Q: What surface of the target does the binder cover?

A: The target is an HP domain-containing protein from Euteleostomi, possibly just one domain of it. A 92-residue minibinder covers its C-terminal helical region and nearby loops, a mix of aromatic, polar and charged side chains. All structures and outcomes here are computed, and none has been tested experimentally.

Q: These are the starting sequences.

Target: MCSFQVYPYEVLSVTHRVRVKLPRDVDRTRLERHLSPEDFHIVFGMTLDQFDRMALWKKNDMKKKARLF

Binder: PEKEILKILERIFDRVDSKNYGSVAPKMAFAIGDRLGVEAFDVFSAITDFMREVIKKNGLENAFDNDPEAEVKFSRKQRKDMAKFVKKRLGL

Structure prediction before any mutation:
């Protein structure tokens, strides 16, 4: 199983990256995977397992709204 | 220049199998952003907004859940419409 290094939402958000580069170990296409379970629930209102059951268009829309792209 | 930008976007969107559009949207955003010199997030935002509107227009808001292989299929017209939408959104 792939292990994702956990970072605060502020580090991962698009708004932060205007000023500061992402850590080198972050997968830019799966930023949401770098959130702690607690932060994931705060940002998306669900668990990662629930998120993964959703249609791709919904996941992309939610990531866009959360600025996690 | 305006016509060239549309052709570039149409070619990129036409090369992607419509069955995989949702899964490749982030990659497309990076490719388009690099090709046109715009922020990838702005491209991603435009693509996802267009996809959401297609879903709503066709009454599909509750489709594709619990089917990770399912994606929104875009007709040729919808792909051309997406290119126009994205270009307008980017101010190009």
């Amino acid at each position: 199983m792939c292990s994702f290094q956990v970072y605060p939402y502020e580090v991962l958000s698009v708004t932060h990256r205007v000023r500061v580069k992402l850590p080198r170990d972050v997968d830019r296409t799966r930023l949401e995977r770098h959130l702690s379970p607690e932060d994931f629930h705060i940002v998306f209102g669900m668990t990662l397992d629930q998120f993964d059951r959703m249609a791709l268009w919904k996941k992309n829309d939610m990531k866009k709204k959360a600025r996690l792209f | 220049p305006e016509k060239e930008i549309l052709k570039i976007l149409e070619r990129i969107f036409d090369r992607v199998d419509s069955k995989n559009y949702g899964s490749v949207a982030p990659k497309m955003a990076f490719a388009i952003g690099d090709r046109l010199g715009v922020e990838a997030f702005d491209v991603f935002s435009a693509i996802t907004d267009f996809m959401r509107e297609v879903i709503k227009k066709n009454g599909l808001e509750n489709a594709f859940d619990n089917d990770p292989e399912a994606e929104v299929k875009f007709s040729r017209k919808q792909r051309k419409d997406m290119a126009k939408f994205v270009k307008k959104r980017l101010g190009l």

Each variant is compared with the parent, the best design so far. What happens with D49S, in the binder's third helix?

A: Asp49 forms a salt bridge with target Lys64, though it also lies near the like-charged Asp61. The substitution is predicted to be highly damaging. No reliable pose emerges, but the salt bridge may be worth more than the repulsion costs.

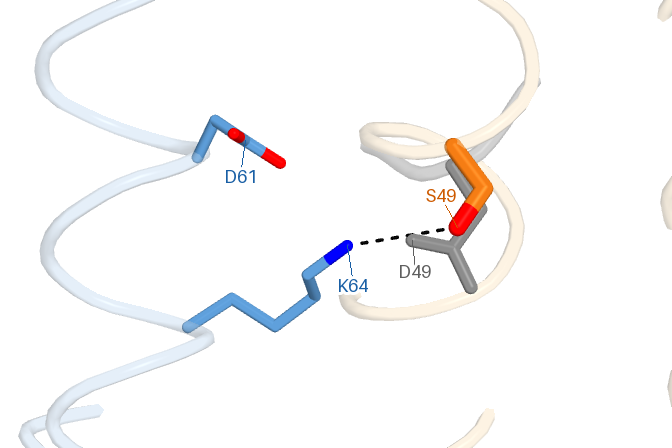
D49S with target Asp61 and Lys64; the old side chain is gray, the new one orange and target residues blue. Throughout, dashed lines are the polar contacts of just the one model drawn; the text counts only contacts that most of the models share.

Q: What about P26E together with A40S?

A: Pro26, in the second helix, rests against target Thr29 and Phe69, and Ala40, in the third, also meets Phe69. The pair is predicted to destabilize the complex severely, leaving its arrangement uncertain. Both add polarity around an aromatic ring, though their effects cannot be separated.

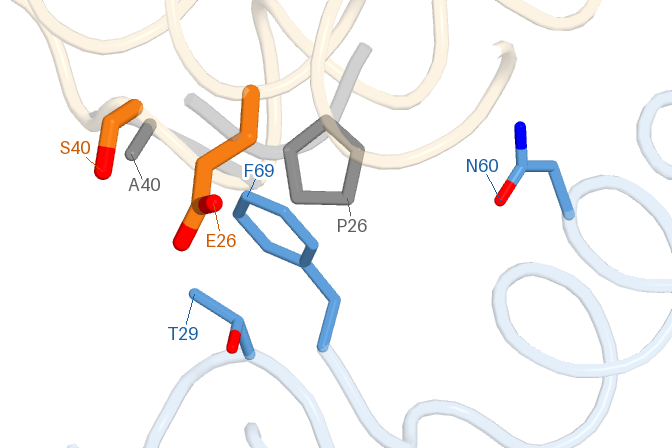
P26E and A40S, laid onto the parent's pose, with target Thr29, Asn60 and Phe69.

Q: And F30Y, in the second helix?

A: Phe30 lies against target Arg28 and Phe69. Adding a hydroxyl is predicted to be damaging. The binder has no dependable placement, so the contacts offer no explanation.

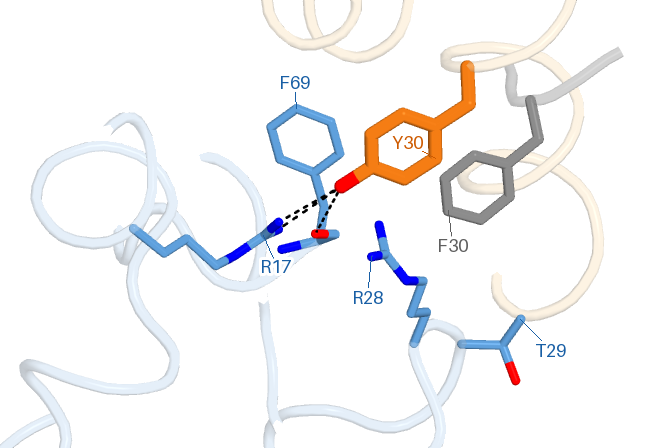
F30Y with target Arg17, Arg28, Thr29 and Phe69.

Q: What if F30Y is combined with I55H?

A: Besides Phe30 at target Arg28 and Phe69, this replaces Ile55, which leans on target Trp57 from the third helix. The combination is predicted to be advantageous and becomes the parent.

Tyr30 keeps the old contacts and hydrogen-bonds to the Arg28 backbone, while His55 stays against Trp57. Binder Glu71 gains a hydrogen bond to the backbone of target Leu56, and binder Asp65 loses its salt bridge with target Lys58. Since F30Y alone fares worse, I55H appears to make the difference, at least alongside Tyr30. Its ring may suit the tryptophan.

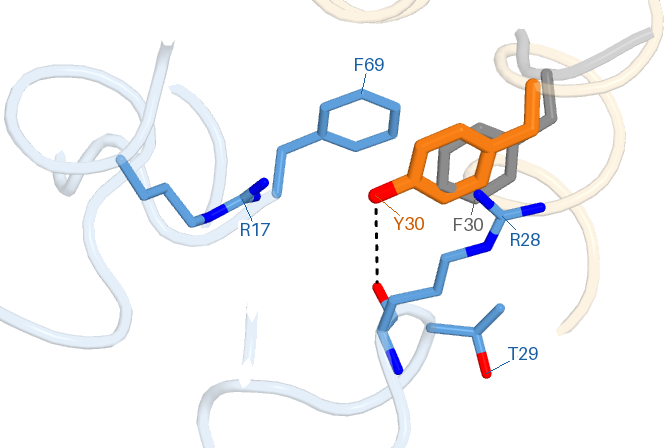
F30Y, from the variant that also carries I55H, with target Arg17, Arg28, Thr29 and Phe69.

Q: How does F44L with F64Y fare?

A: Phe44, in the third helix, sits against target Asn60, Lys64 and Phe69, while the binder's loop residue Phe64 only grazes target Met54. This variant is predicted to be very damaging and yields no trustworthy pose. Losing the more engaged ring is a plausible cause, but the pair cannot establish that.

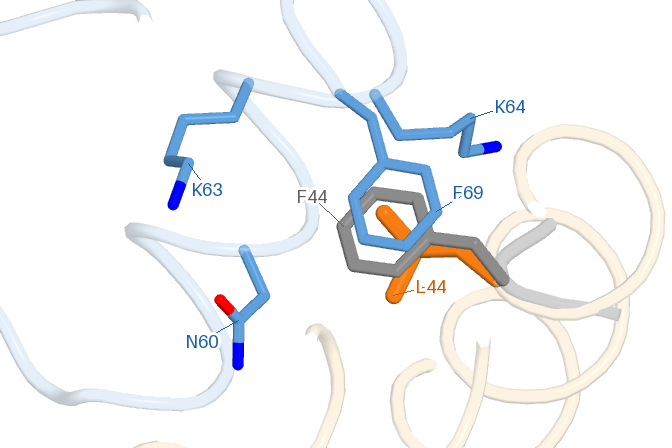
F44L, from the variant that also carries F64Y, with target Asn60, Lys63, Lys64 and Phe69.

Q: What does A25T do?

A: Ala25, in the second helix, makes only glancing contact with target Asn60. Threonine is predicted to stabilize the complex, and it is carried forward. Its contact with Asn60 is just as faint, so the contacts do not explain the gain.

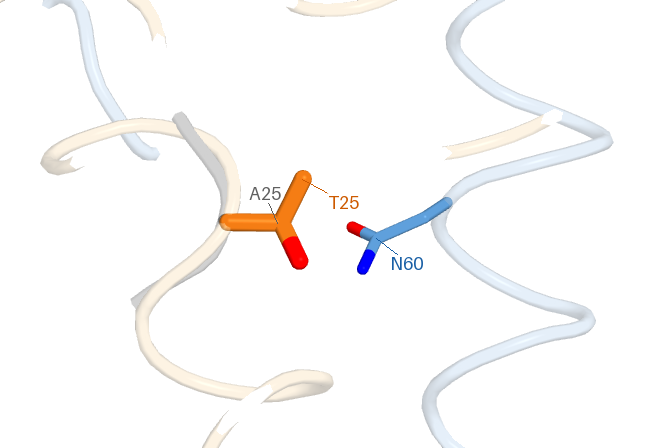
A25T with target Asn60.

Q: And A29L with E61Q?

A: Ala29, in the second helix, touches target Phe69, and the binder's loop residue Glu61 has a backbone hydrogen bond to target Lys58. Together the substitutions are predicted to destabilize the complex greatly, and the pose is unresolved. Leucine might crowd Phe69, although removing the glutamate's charge could also matter.

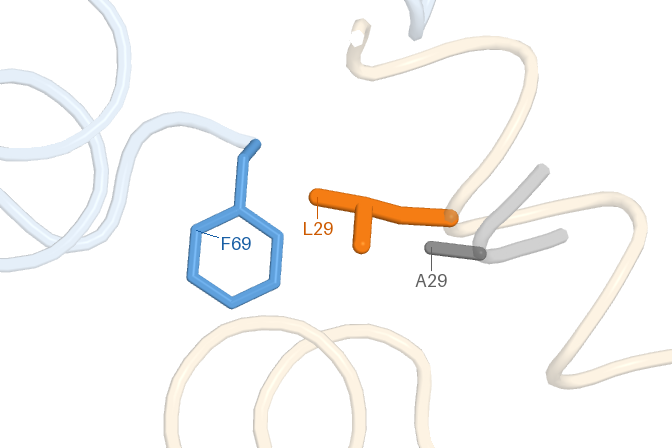
A29L, from the variant that also carries E61Q, with target Phe69.

Q: What comes of F41A with A70D?

A: Phe41 reaches from the third helix to target Val14, Lys64, Arg67 and Phe69. The binder's Ala70, in a loop, brushes target Ala55 and Trp57. The variant is predicted to be damaging.

Ala41 retains only Phe69, and Asp70 has no consistent partner. Binder Tyr30 also loses its hydrogen bond, and Ala40 its contact with Phe69. Alanine is probably too short to span this patch, though A70D may contribute.

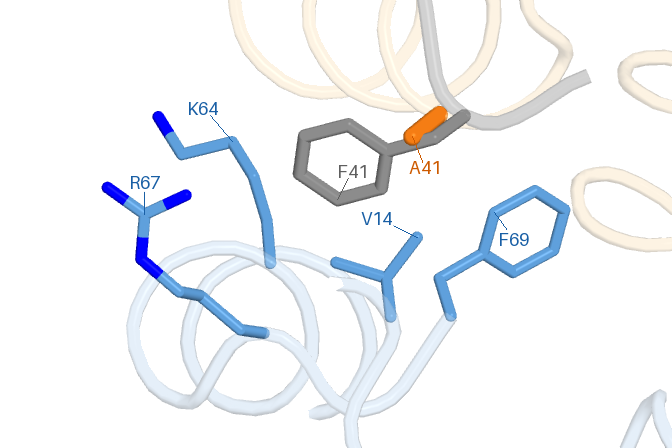
F41A, from the variant that also carries A70D, with target Val14, Lys64, Arg67 and Phe69.

Q: What about F44L by itself?

A: In the current parent, Phe44 contacts target Asn60, Lys63, Lys64 and Phe69. Leucine alone is predicted to be highly damaging.

It keeps Asn60 and Phe69 but loses the lysines. Binder Asn20 and Ser23 pick up contacts around target Leu56, while the hydrogen bonds from binder Gly22 to Asn60 and Tyr30 to Arg28 disappear. Hydrophobicity alone seems insufficient, perhaps because a flat ring gives the lysines' carbon chains a better surface to rest on.

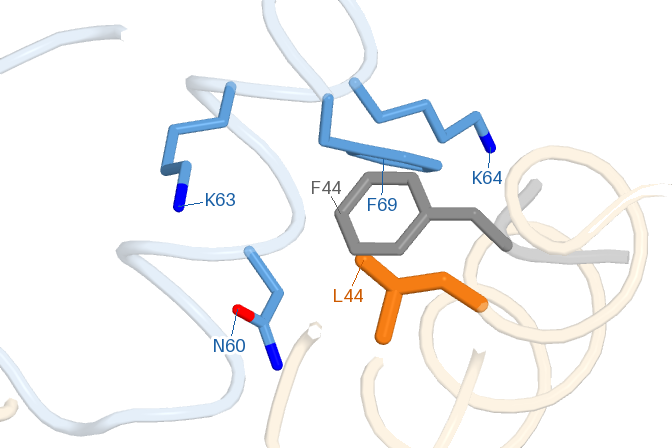
F44L with target Asn60, Lys63, Lys64 and Phe69.

Q: And F44W?

A: This puts a larger ring where Phe44 meets target Asn60, Lys63, Lys64 and Phe69. It is predicted to destabilize the complex sharply. No credible pose results, and the indole may simply be too bulky.

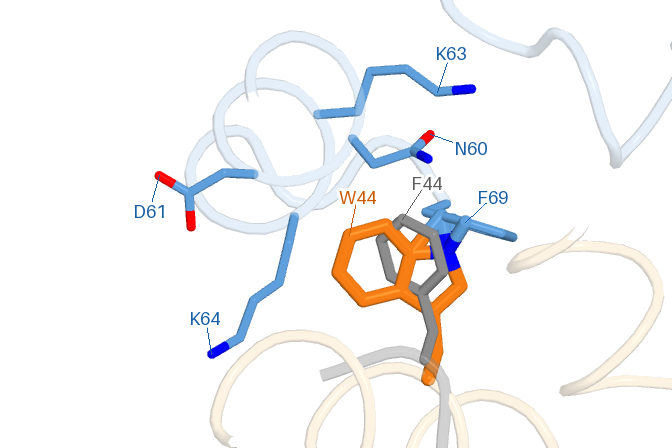
F44W with target Asn60, Asp61, Lys63, Lys64 and Phe69.

Q: What is the effect of A40G?

A: The methyl group of Ala40 touches target Phe69. Removing it is predicted to be damaging.

Gly40 makes no lasting contact. Binder Pro26 and Ala29 also lose Phe69, although Ser45 gains it and Tyr30 hydrogen-bonds to its backbone. The backbone bond to target Asn60 passes from binder Gly22 to Val24. The methyl probably helps seat Phe69, and glycine may also loosen the helix.

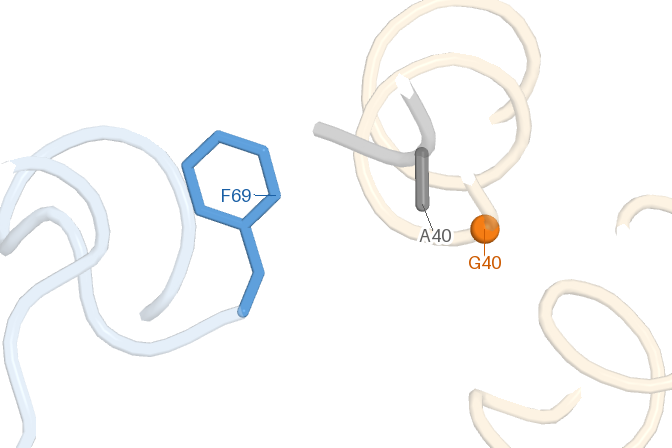
A40G with target Phe69.

Q: How about A29I with R52H?

A: Ala29 borders target Phe69. Arg52, in the third helix, lies along target Trp57 and forms a salt bridge with Asp61, near the like-charged Lys64. The prediction is that the pair is severely damaging, with no well-defined pose. Crowding at Phe69 or loss of the salt bridge could each be responsible.

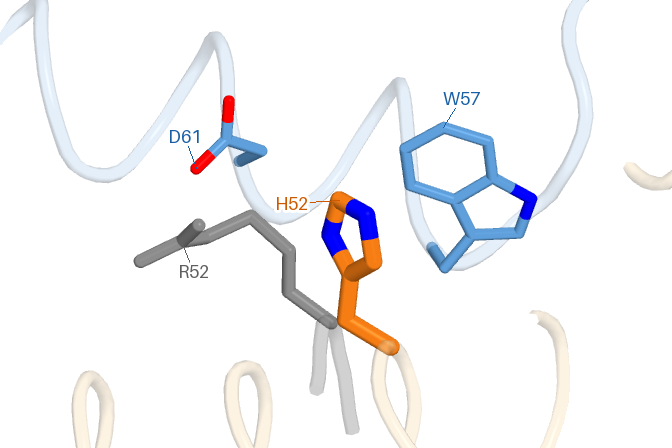
R52H, from the variant that also carries A29I, with target Trp57 and Asp61.

Q: And T25S with F41I?

A: Thr25 skims target Asn60, while Phe41 spans target Val14, Lys64, Arg67 and Phe69. These substitutions are predicted to destabilize the complex strongly.

Ser25 has no steady contact, and Ile41 keeps Val14 and Phe69 but misses Lys64 and Arg67. Binder Ala29 and Tyr30 lose Phe69, and new contacts such as a His55 hydrogen bond to target Trp57 do not compensate. Isoleucine may lack the ring's reach, but T25S also alters a position where threonine helps.

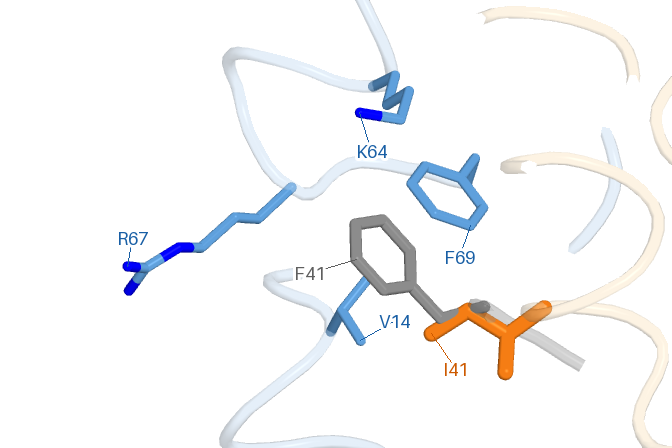
F41I, from the variant that also carries T25S, with target Val14, Lys64, Arg67 and Phe69.

Q: What happens with F41Q and L60E?

A: Phe41 covers that same patch, and the binder's loop residue Leu60 lightly touches target Trp57. This variant is predicted to be very damaging.

Gln41 holds only Phe69, and Glu60 finds no regular partner. Binder Gly22 and Thr48 lose target Asn60, and binder Glu71 loses its bond to Leu56. Every replacement of Phe41 covers less of the target, which suggests the ring matters, though each comes with another substitution.

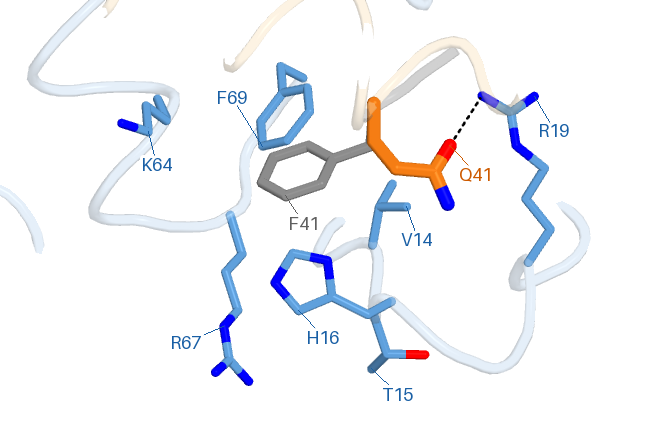
F41Q, from the variant that also carries L60E, with target Val14, Thr15, His16, Arg19, Lys64, Arg67 and Phe69.

Q: What does F44S do?

A: It places a small polar group where Phe44 meets target Asn60, Lys63, Lys64 and Phe69. The substitution is predicted to destabilize the complex greatly.

The binder shifts. Ser44 hydrogen-bonds to Lys64 and still touches Phe69, and binder Asp34 gains a salt bridge with target Arg28, but the Gly22 and Tyr30 hydrogen bonds are lost. The new polar contacts apparently cannot replace the ring's fit.

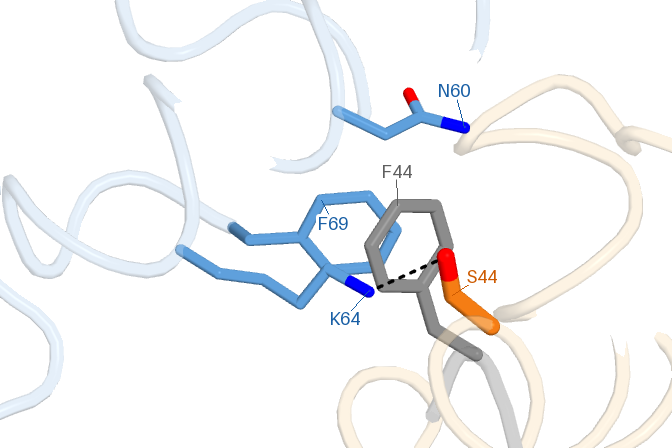
F44S, with the parent laid onto the new pose, and target Asn60, Lys64 and Phe69.

Q: And Y30L?

A: Tyr30 hydrogen-bonds to the backbone of target Arg28 and rests against Arg28, Thr29 and Phe69. Leucine is predicted to be advantageous, and this variant becomes the parent.

Leu30 gives up the hydrogen bond and Thr29 but keeps its packing with Arg28 and Phe69. Binder Glu39 gains a salt bridge with Arg28. The smaller side chain may leave the arginine room to reach that partner.

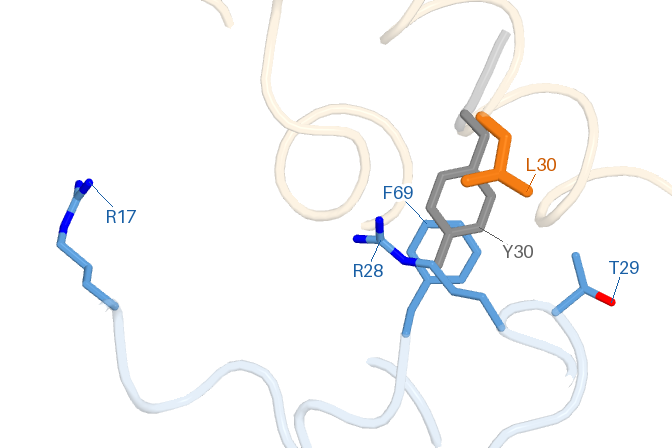
Y30L with target Arg17, Arg28, Thr29 and Phe69.

Q: What about F44Y?

A: This adds a hydroxyl to the ring lying against target Asn60, Lys63, Lys64 and Phe69. It is predicted to be highly damaging.

Tyr44 keeps all those neighbors and adds hydrogen bonds to Asn60, including its backbone. However, binder Thr48 loses target Asp61 and Lys64, and the Glu39 salt bridge with Arg28 disappears. Accommodating the hydroxyl may disturb the surrounding fit.

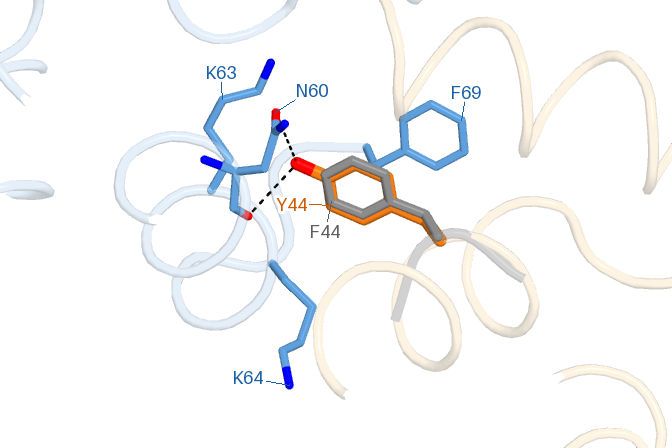
F44Y with target Asn60, Lys63, Lys64 and Phe69.

Q: And T48E?

A: Thr48, in the third helix, nestles against target Asn60, Asp61 and Lys64. Glutamate is predicted to destabilize the complex severely. Without a reliable pose the cause is uncertain, but a longer, negative side chain could crowd the site and repel Asp61.

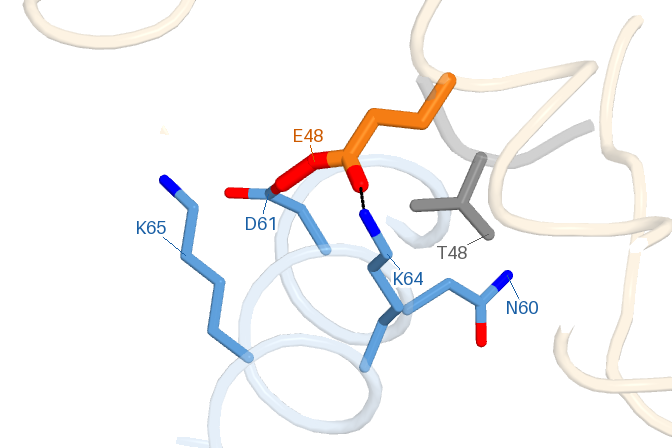
T48E with target Asn60, Asp61, Lys64 and Lys65.

Q: Which design is best overall?

A: The one carrying A25T, F30L and I55H relative to the start. It is predicted to be far better than the starting binder, with a confidently modelled interface.

Final binder: PEKEILKILERIFDRVDSKNYGSVTPKMALAIGDRLGVEAFDVFSAITDFMREVHKKNGLENAFDNDPEAEVKFSRKQRKDMAKFVKKRLGL

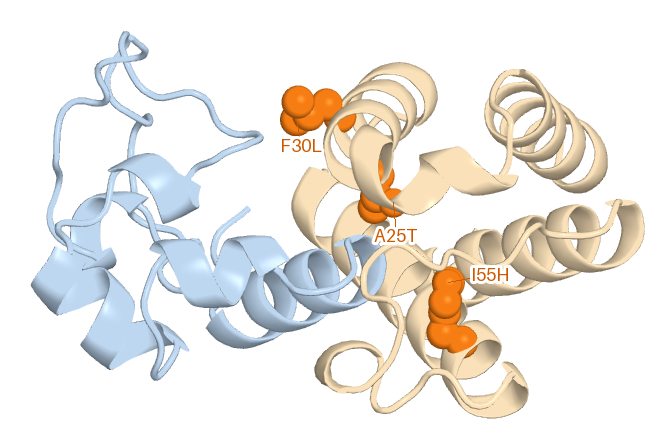
The final complex, with the target pale blue, the binder pale orange and side chains that differ from the start as orange spheres.

Q: What does this target want from a binder?

A: The predictions favor a close, nonpolar fit around target Phe69, supplied by binder Pro26, Ala29, Leu30, Ala40, Phe41 and Phe44. The clearest preference is phenylalanine at binder position 44, where smaller, larger and hydroxyl-bearing replacements all fare far worse. Paired substitutions also suggest keeping a ring at 41 and a small side chain at 29.

Around that core, the predictions favor compact Thr48, Asp49 facing target Lys64 and, less certainly, Arg52 facing target Asp61. They also favor Thr25, His55 beside target Trp57, and leucine over tyrosine at 30, with binder Glu39 pairing with target Arg28. They disfavor glycine at 40, glutamate at 48, and gaining a hydrogen bond at the expense of the surrounding packing.